Researcher: The target is a nickel transport protein from Ferrimonas: MITLKRFTVLASLALFSASALAHFPIMECWQSNDKVQCQAGWTDGGPAQNYPVTLYDYDDNQLAEQMTDAKSMVQFDKPDSDYYLLYDPSHETTIEVDGADVMLR

The starting binder is a nanobody: QVQLQESGGGLVQAGGSLRLSCAASGSISLIYYSGWYRQAPGKQRELVAAIYLAGFTSYANSVKGRFTISRDNAANTVYLQMNSLKPEDTAVYYCNVDDMDDSGEGEDYWGQGTQVTVSS

Computed backbone of the complex, before any changes:
């Protein structure tokens, strides 16, 4: 009996060897005075240019949205309320940064 | 107000190595981008490697696997380790540093350049 199992095994191994670079969104944010700045990118390198980053309050109201610039930076006026930032460039993996975790400069 | 001092360029034979350094001094607040660019005669300046505040890196395809960018945040210094150098790596190399001041305004600084010459 000739089996087809050998073709299935070869296909599985090739997938992992061909695409080894991790490609996840990343973002860090910090606060200076009355501003919040974020820098967004990818774990496999490369800046996240011209991608939306969205500012929300804790009631999930969108307060602002800005596009990352050529150095992958966005800036917001810091809201008076509790807030979080959302970066979801692929709709597969979402980065959420809580305002409480934003580092003071 | 930030001054950049580049060092480590020079003449090297193909297959050799050099390490470029770019030390930032002056009124530094928060460096959020450091990069190395190069410009060969008659060509446009191109990005070689960059390192971001979060630590992720970017490389030109022509240097991947041969060049490594790294930084020493305590010394405000960015490095480019260049291995397996080829004649086509011959260029003036420029350091670029973006610093975010206390008001949240980004400032873009460039070094004067350092010559790298790779002989065949």
């Amino acid at each position: 009996m000739i089996t087809l199992k050998r073709f299935t095994v070869l296909a599985s191994l090739a997938l992992f060897s061909a695409s080894a670079l991790a490609h996840f969104p990343i973002m860090e944010c910090w606060q200076s005075n009355d501003k919040v700045q974020c820098q967004a990118g990818w774990t496999d390198g490369g800046p996240a240019q011209n991608y939306p980053v969205t500012l929300y309050d804790y009631d999930d109201n969108q307060l602002a949205e800005q596009m990352t610039d050529a150095k992958s930076m966005v800036q917001f006026d810091k809201p008076d309320s509790d807030y979080y930032l959302l970066y979801d460039p692929s709709h597969e993996t979402t980065i959420e940064v809580d305002g409480a975790d934003v580092m003071l400069r | 107000q930030v001054q950049l001092q580049e060092s480590g360029g020079g003449l090297v034979q193909a297959g050799g190595s050099l390490r470029l350094s770019c030390a930032a001094s002056g009124s530094i607040s928060l460096i959020y981008y450091s990069g190395w660019y190069r410009q060969a005669p008659g060509k446009q300046r191109e990005l070689v490697a960059a390192i971001y505040l979060a630590g992720f890196t970017s490389y030109a395809n022509s240097v991947k696997g041969r060049f490594t960018i790294s930084r020493d945040n305590a010394a405000n210094t960015v490095y480019l380790q260049m291995n397996s150098l080829k004649p086509e790596d011959t260029a003036v190399y420029y350091c670029n540093v973006d610093d975010m001041d206390d008001s949240g305004e980004g400032e873009d600084y460039w070094g004067q350049g350092t010559q790298v010459t790779v002989s065949s």

How does it sit?

Modeller: All structures and outcomes here come from computation, not experiment. Numbering is sequential along each chain. In the binder's CDR1, L30 lies against target W30 and R105, and Y33 against target K71. CDR2 sets Y52 and F56 on the patch around target Q39, while CDR3 forms a salt bridge from D98 to target K71.

Researcher: What does the swap Y33E in CDR1 do?

Modeller: It comes out behind in the prediction. Glutamate might seem a natural partner for target K71, but the binder can no longer be placed reliably. The lysine's hydrocarbon stem may prefer a ring.

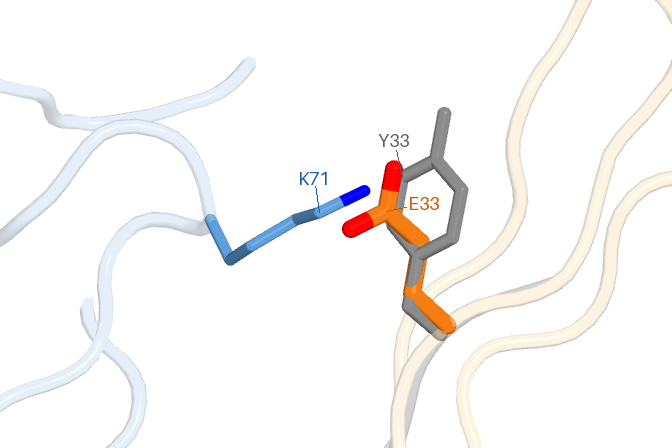
Y33E beside target K71, with the old side chain gray, the new one orange and target residues blue. In every panel, a dashed line is a polar contact in that particular model; a bond that most other predictions lack is treated as absent in the text.

Researcher: And L30N, in the same loop?

Modeller: The modelled interaction gets weaker, with no dependable placement. Small, polar asparagine probably cannot replace leucine's packing against target W30 and R105.

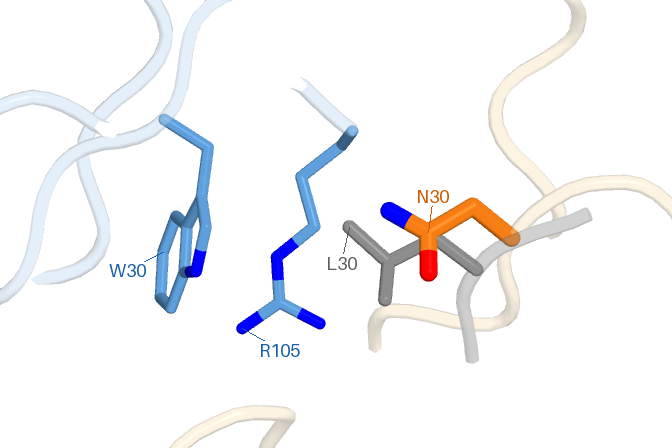
L30N with target W30 and R105.

Researcher: How about S29R, Y52L and D102G, one in each loop?

Modeller: That design falls behind in the prediction. S29 grazed target R105, Y52 rested on target Q39 and P47, and D102 had a backbone hydrogen bond with target N33. The new arrangement is uncertain, and no single swap can be blamed.

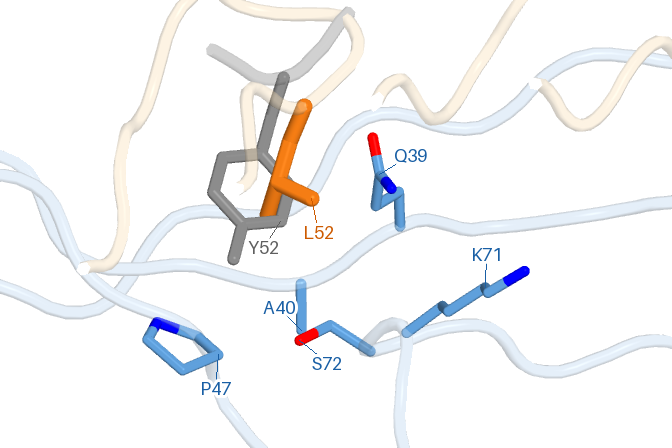
Y52L among target Q39, P47 and K71.

Researcher: Y52G in CDR2, with G104S in CDR3?

Modeller: The predicted interaction weakens, and the binder's position is unclear. Glycine removes the ring covering target Q39 and P47, a plausible cost, though serine also adds bulk where G104 skimmed target S32, Q37 and Q75.

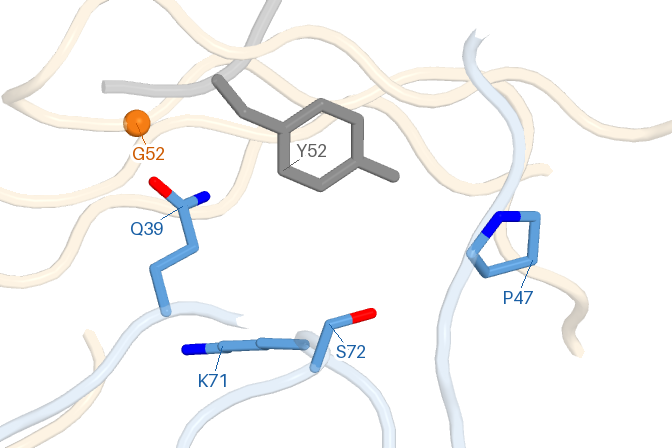
Y52G near target Q39, P47 and K71.

Researcher: What about L30M with D108N?

Modeller: This comes out ahead in the prediction and becomes the incumbent, the design to build on. M30 stays hydrophobic and lies on target R105, though not W30. In CDR3, N108 drops a negative charge and still only brushes target K71. Hydrogen bonds from N96 to target K71 and D102 to target N33 disappear, so the contacts don't explain the gain.

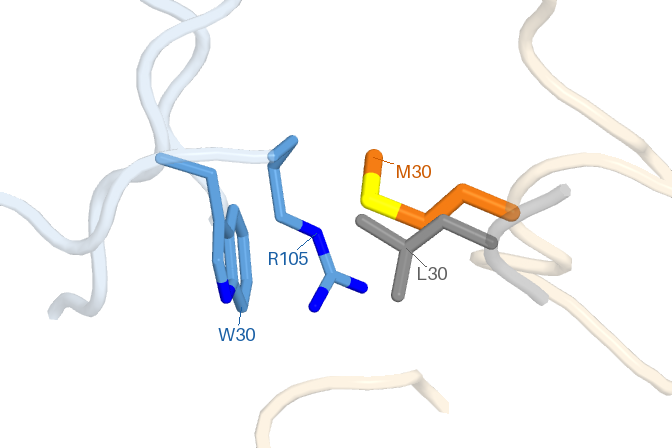
L30M beside target W30 and R105.

Researcher: And A54R with F56S, both in CDR2?

Modeller: The prediction is about level, so neither is kept. R54 lies along target I26 and E28, but S56 gives up the ring's broad contact with target Q39, A40, G41, G46 and P47. N96 regains its bond to target K71. Gains and losses may cancel.

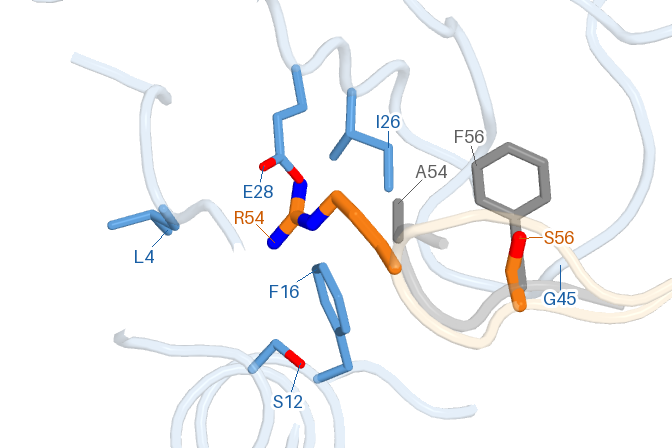
F56S and A54R near target I26, E28 and G45, with the old binder laid onto the new pose.

Researcher: What do Y33F, M100L and D102E do together?

Modeller: The modelled interaction gets stronger, making this the incumbent. F33 still meets target K71, suggesting the hydroxyl is dispensable. In CDR3, L100 keeps target Q37, leaves M73 and gains a backbone hydrogen bond with R105, while E102 remains peripheral. Binder E105 gains a salt bridge to target K35, and T57 loses its backbone bond to target G46. The credit cannot be divided among the swaps.

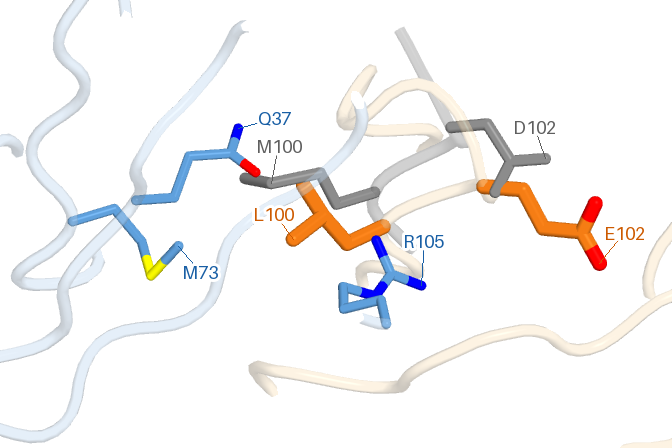
M100L and D102E with target Q37, M73 and R105.

Researcher: Suppose we add S29E, M30Y and F56L?

Modeller: That comes out far behind in the prediction, without a trustworthy structure. In the incumbent, S29 hydrogen-bonds to target R105, M30 touches target W30 and R105, and F56 spreads over the surface around target G41 and G46. Leucine may cover glycines less well than a flat ring, and tyrosine may crowd position 30.

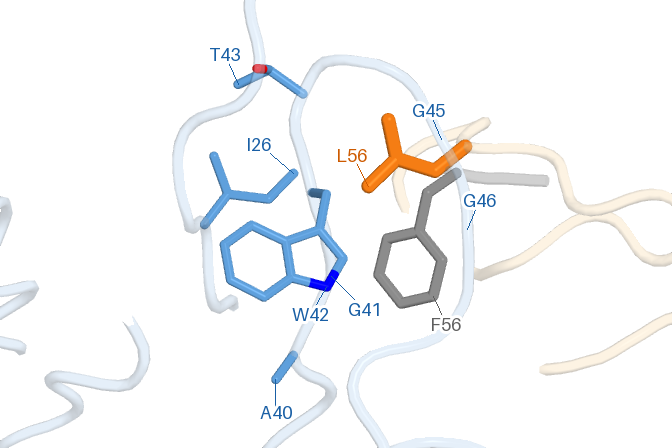
F56L near target I26, A40, G41 and G46.

Researcher: L100P and E105P, in CDR3?

Modeller: The modelled interaction gets much weaker, and no clear placement emerges. Proline cannot replace E105's salt bridge to target K35. It also restricts the backbone, which may disturb position 100's contacts with target Q37 and R105.

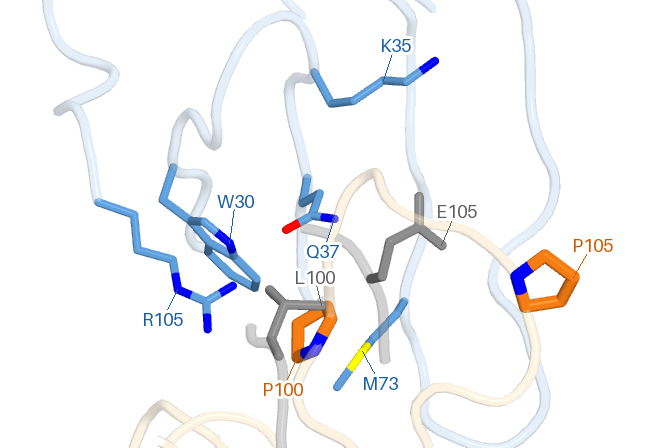
L100P and E105P with target K35, Q37 and R105.

Researcher: How do S29A, F56Y and L100F fare?

Modeller: They land far behind in the prediction, with the geometry unresolved. Alanine lacks the hydroxyl that bonded to target R105. The larger side chains may fit poorly, at 56 against target G41 and at 100 against target Q37, but their effects are not separated.

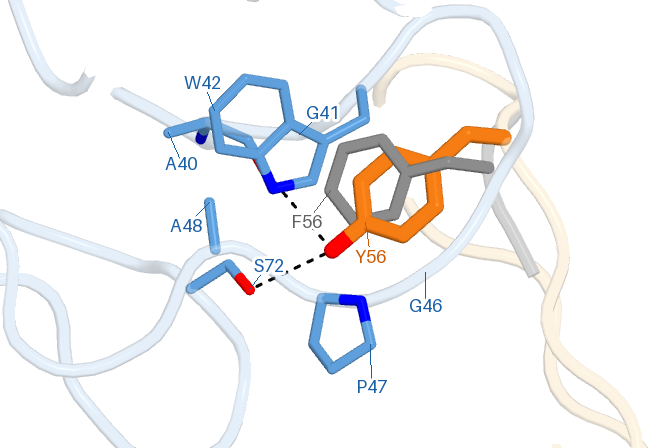
F56Y among target A40, G41, G46 and P47.

Researcher: And Y52D with G104N?

Modeller: Predicted binding is much weaker, and the new contacts cannot be trusted. Y52 lay against target Q39, P47 and K71, and G104 had a backbone hydrogen bond with target Q37. Aspartate offers little packing surface, and that bond may rely on glycine's flexibility.

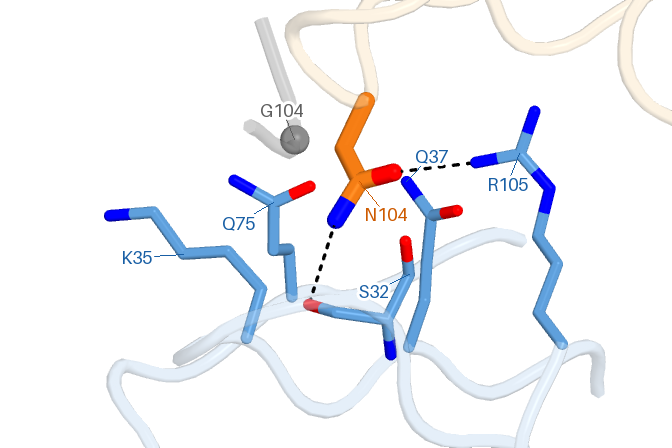
G104N near target S32, K35 and Q37.

Researcher: What about A54P alone, in CDR2?

Modeller: It comes out far ahead in the prediction and is the new incumbent. Alanine touched target E28 and had a backbone hydrogen bond with Q39. Proline gives up that bond but nestles against target I26, E28 and Q39. Binder Y32 gains packing on target Q39 as F56 loses it. Proline's ring probably fills space while steadying the loop.

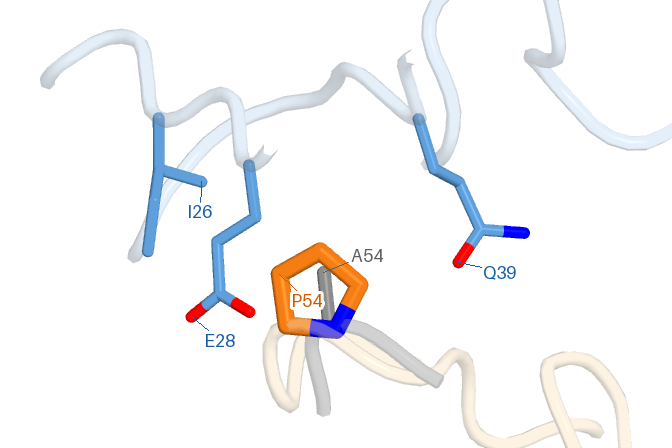
A54P against target I26, E28 and Q39.

Researcher: Then P54V with E105D?

Modeller: The modelled interaction gets weaker. Valine touches the same target residues and restores the backbone bond to Q39, while D105 keeps the salt bridge to target K35. Y32's packing shifts from target Q39 to K71. With such similar contacts, lost rigidity or the shorter acid could be responsible.

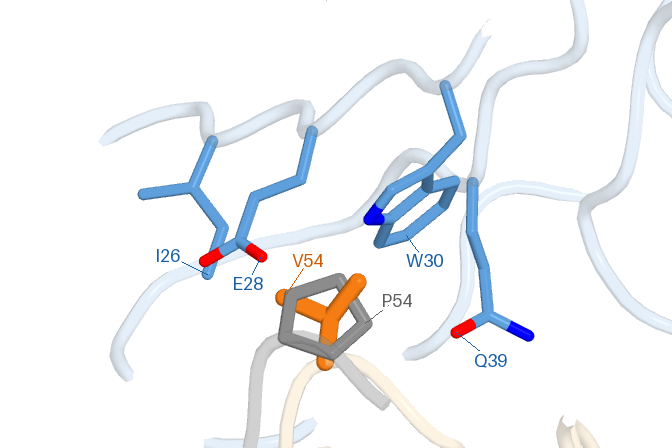
P54V with target I26, E28, W30 and Q39.

Researcher: What does N108Q do in CDR3?

Modeller: The prediction hardly moves, and N108 stays. Either amide only grazes target K71. Elsewhere, N96 gains a hydrogen bond to that lysine and Y32 loses packing on target Q39, perhaps an even trade.

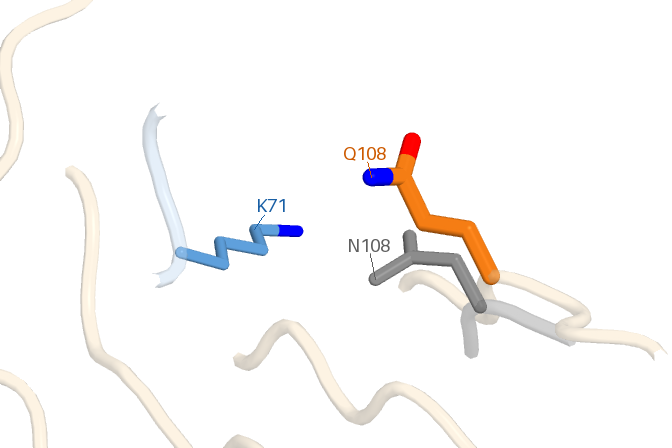
N108Q beside target K71.

Researcher: S29N, Y32R and Y52W together?

Modeller: That design trails far behind in the prediction and has no reliable placement. It alters S29, which bonded to target R105, Y32, which lay on target Q39 and M73, and Y52. Every design replacing Y52 has lost ground, hinting that tyrosine suits the site, though other swaps always came along.

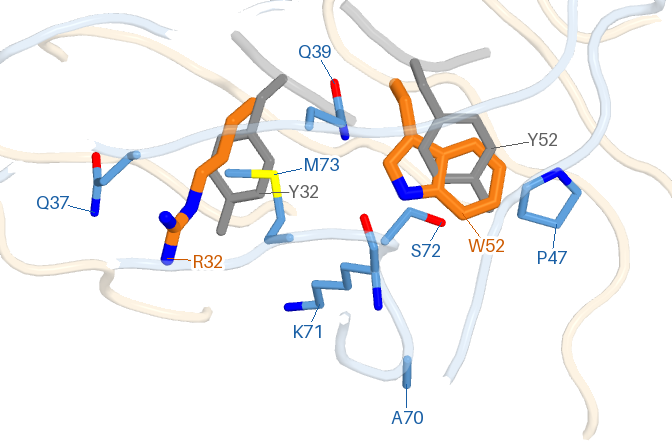
Y52W and Y32R among target Q39, P47, K71 and M73.

Researcher: And N108L?

Modeller: The modelled interaction gets much weaker. Leucine, like asparagine, scarcely reaches target K71, so local contacts don't explain it. Y32's packing moves from target Q39 to K71, and L100's from target Q37 to W30, suggesting that a hydrophobic residue here disturbs the loops indirectly.

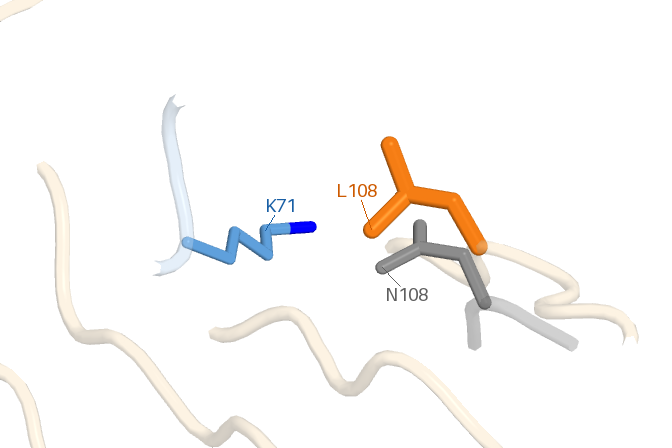
N108L beside target K71.

Researcher: What about S103L in CDR3?

Modeller: It roughly ties with the incumbent in the prediction and is not kept. Both residues make a backbone hydrogen bond with target K35, which probably explains why the side chain matters little.

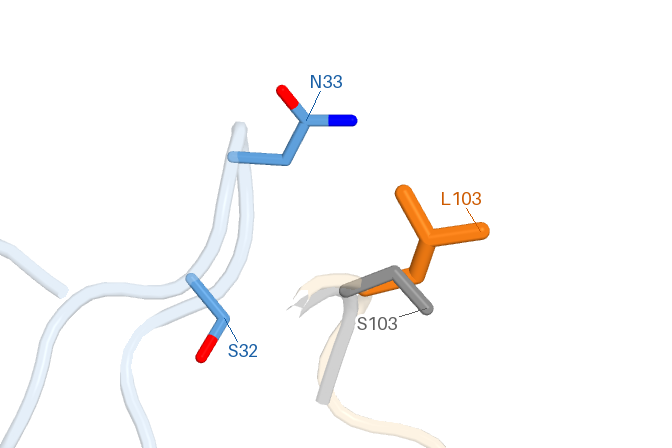
S103L near target S32 and N33.

Researcher: Which design is best overall?

Modeller: The one carrying L30M, Y33F, A54P, M100L, D102E and D108N. It comes out far ahead of the start in the prediction, with a confidently modelled interface. Its sequence is: QVQLQESGGGLVQAGGSLRLSCAASGSISMIYFSGWYRQAPGKQRELVAAIYLPGFTSYANSVKGRFTISRDNAANTVYLQMNSLKPEDTAVYYCNVDDLDESGEGENYWGQGTQVTVSS

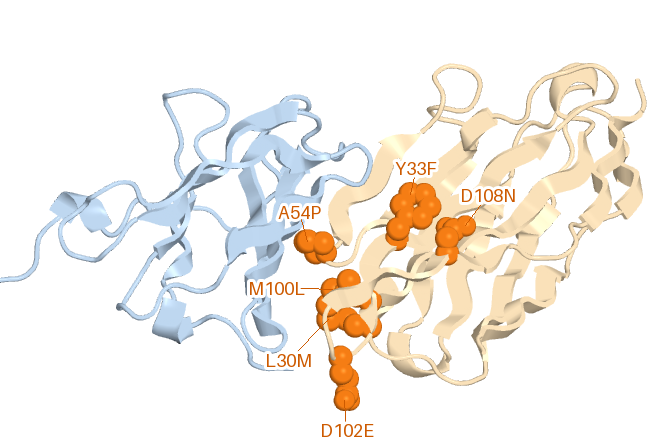
The whole final complex, with the target pale blue, the binder pale orange and side chains that differ from the start as orange spheres.

Researcher: So what does this target want from a binder?

Modeller: The predictions most clearly favor proline at 54, against target I26, E28 and Q39. They also favor aromatic packing: Y32 and Y52 around target Q39, F56 across target G41 and G46, and a ring at 33 on target K71. Hydrophobic M30 and L53 cover target W30.

Polar contacts complete the modelled interface. S29 bonds to target R105, acids at 98 and 105 pair with target K71 and K35, and CDR3, with L100 and G104, makes backbone hydrogen bonds with target K35, Q37 and R105. Many of these preferences rest on grouped swaps or contacts alone, so they are tentative.

The predictions argue against glutamate at 33, asparagine at 30 and leucine at 108, where a neutral amide does well. Less certainly, they disfavor replacing Y52 or G104, or putting prolines at 100 and 105.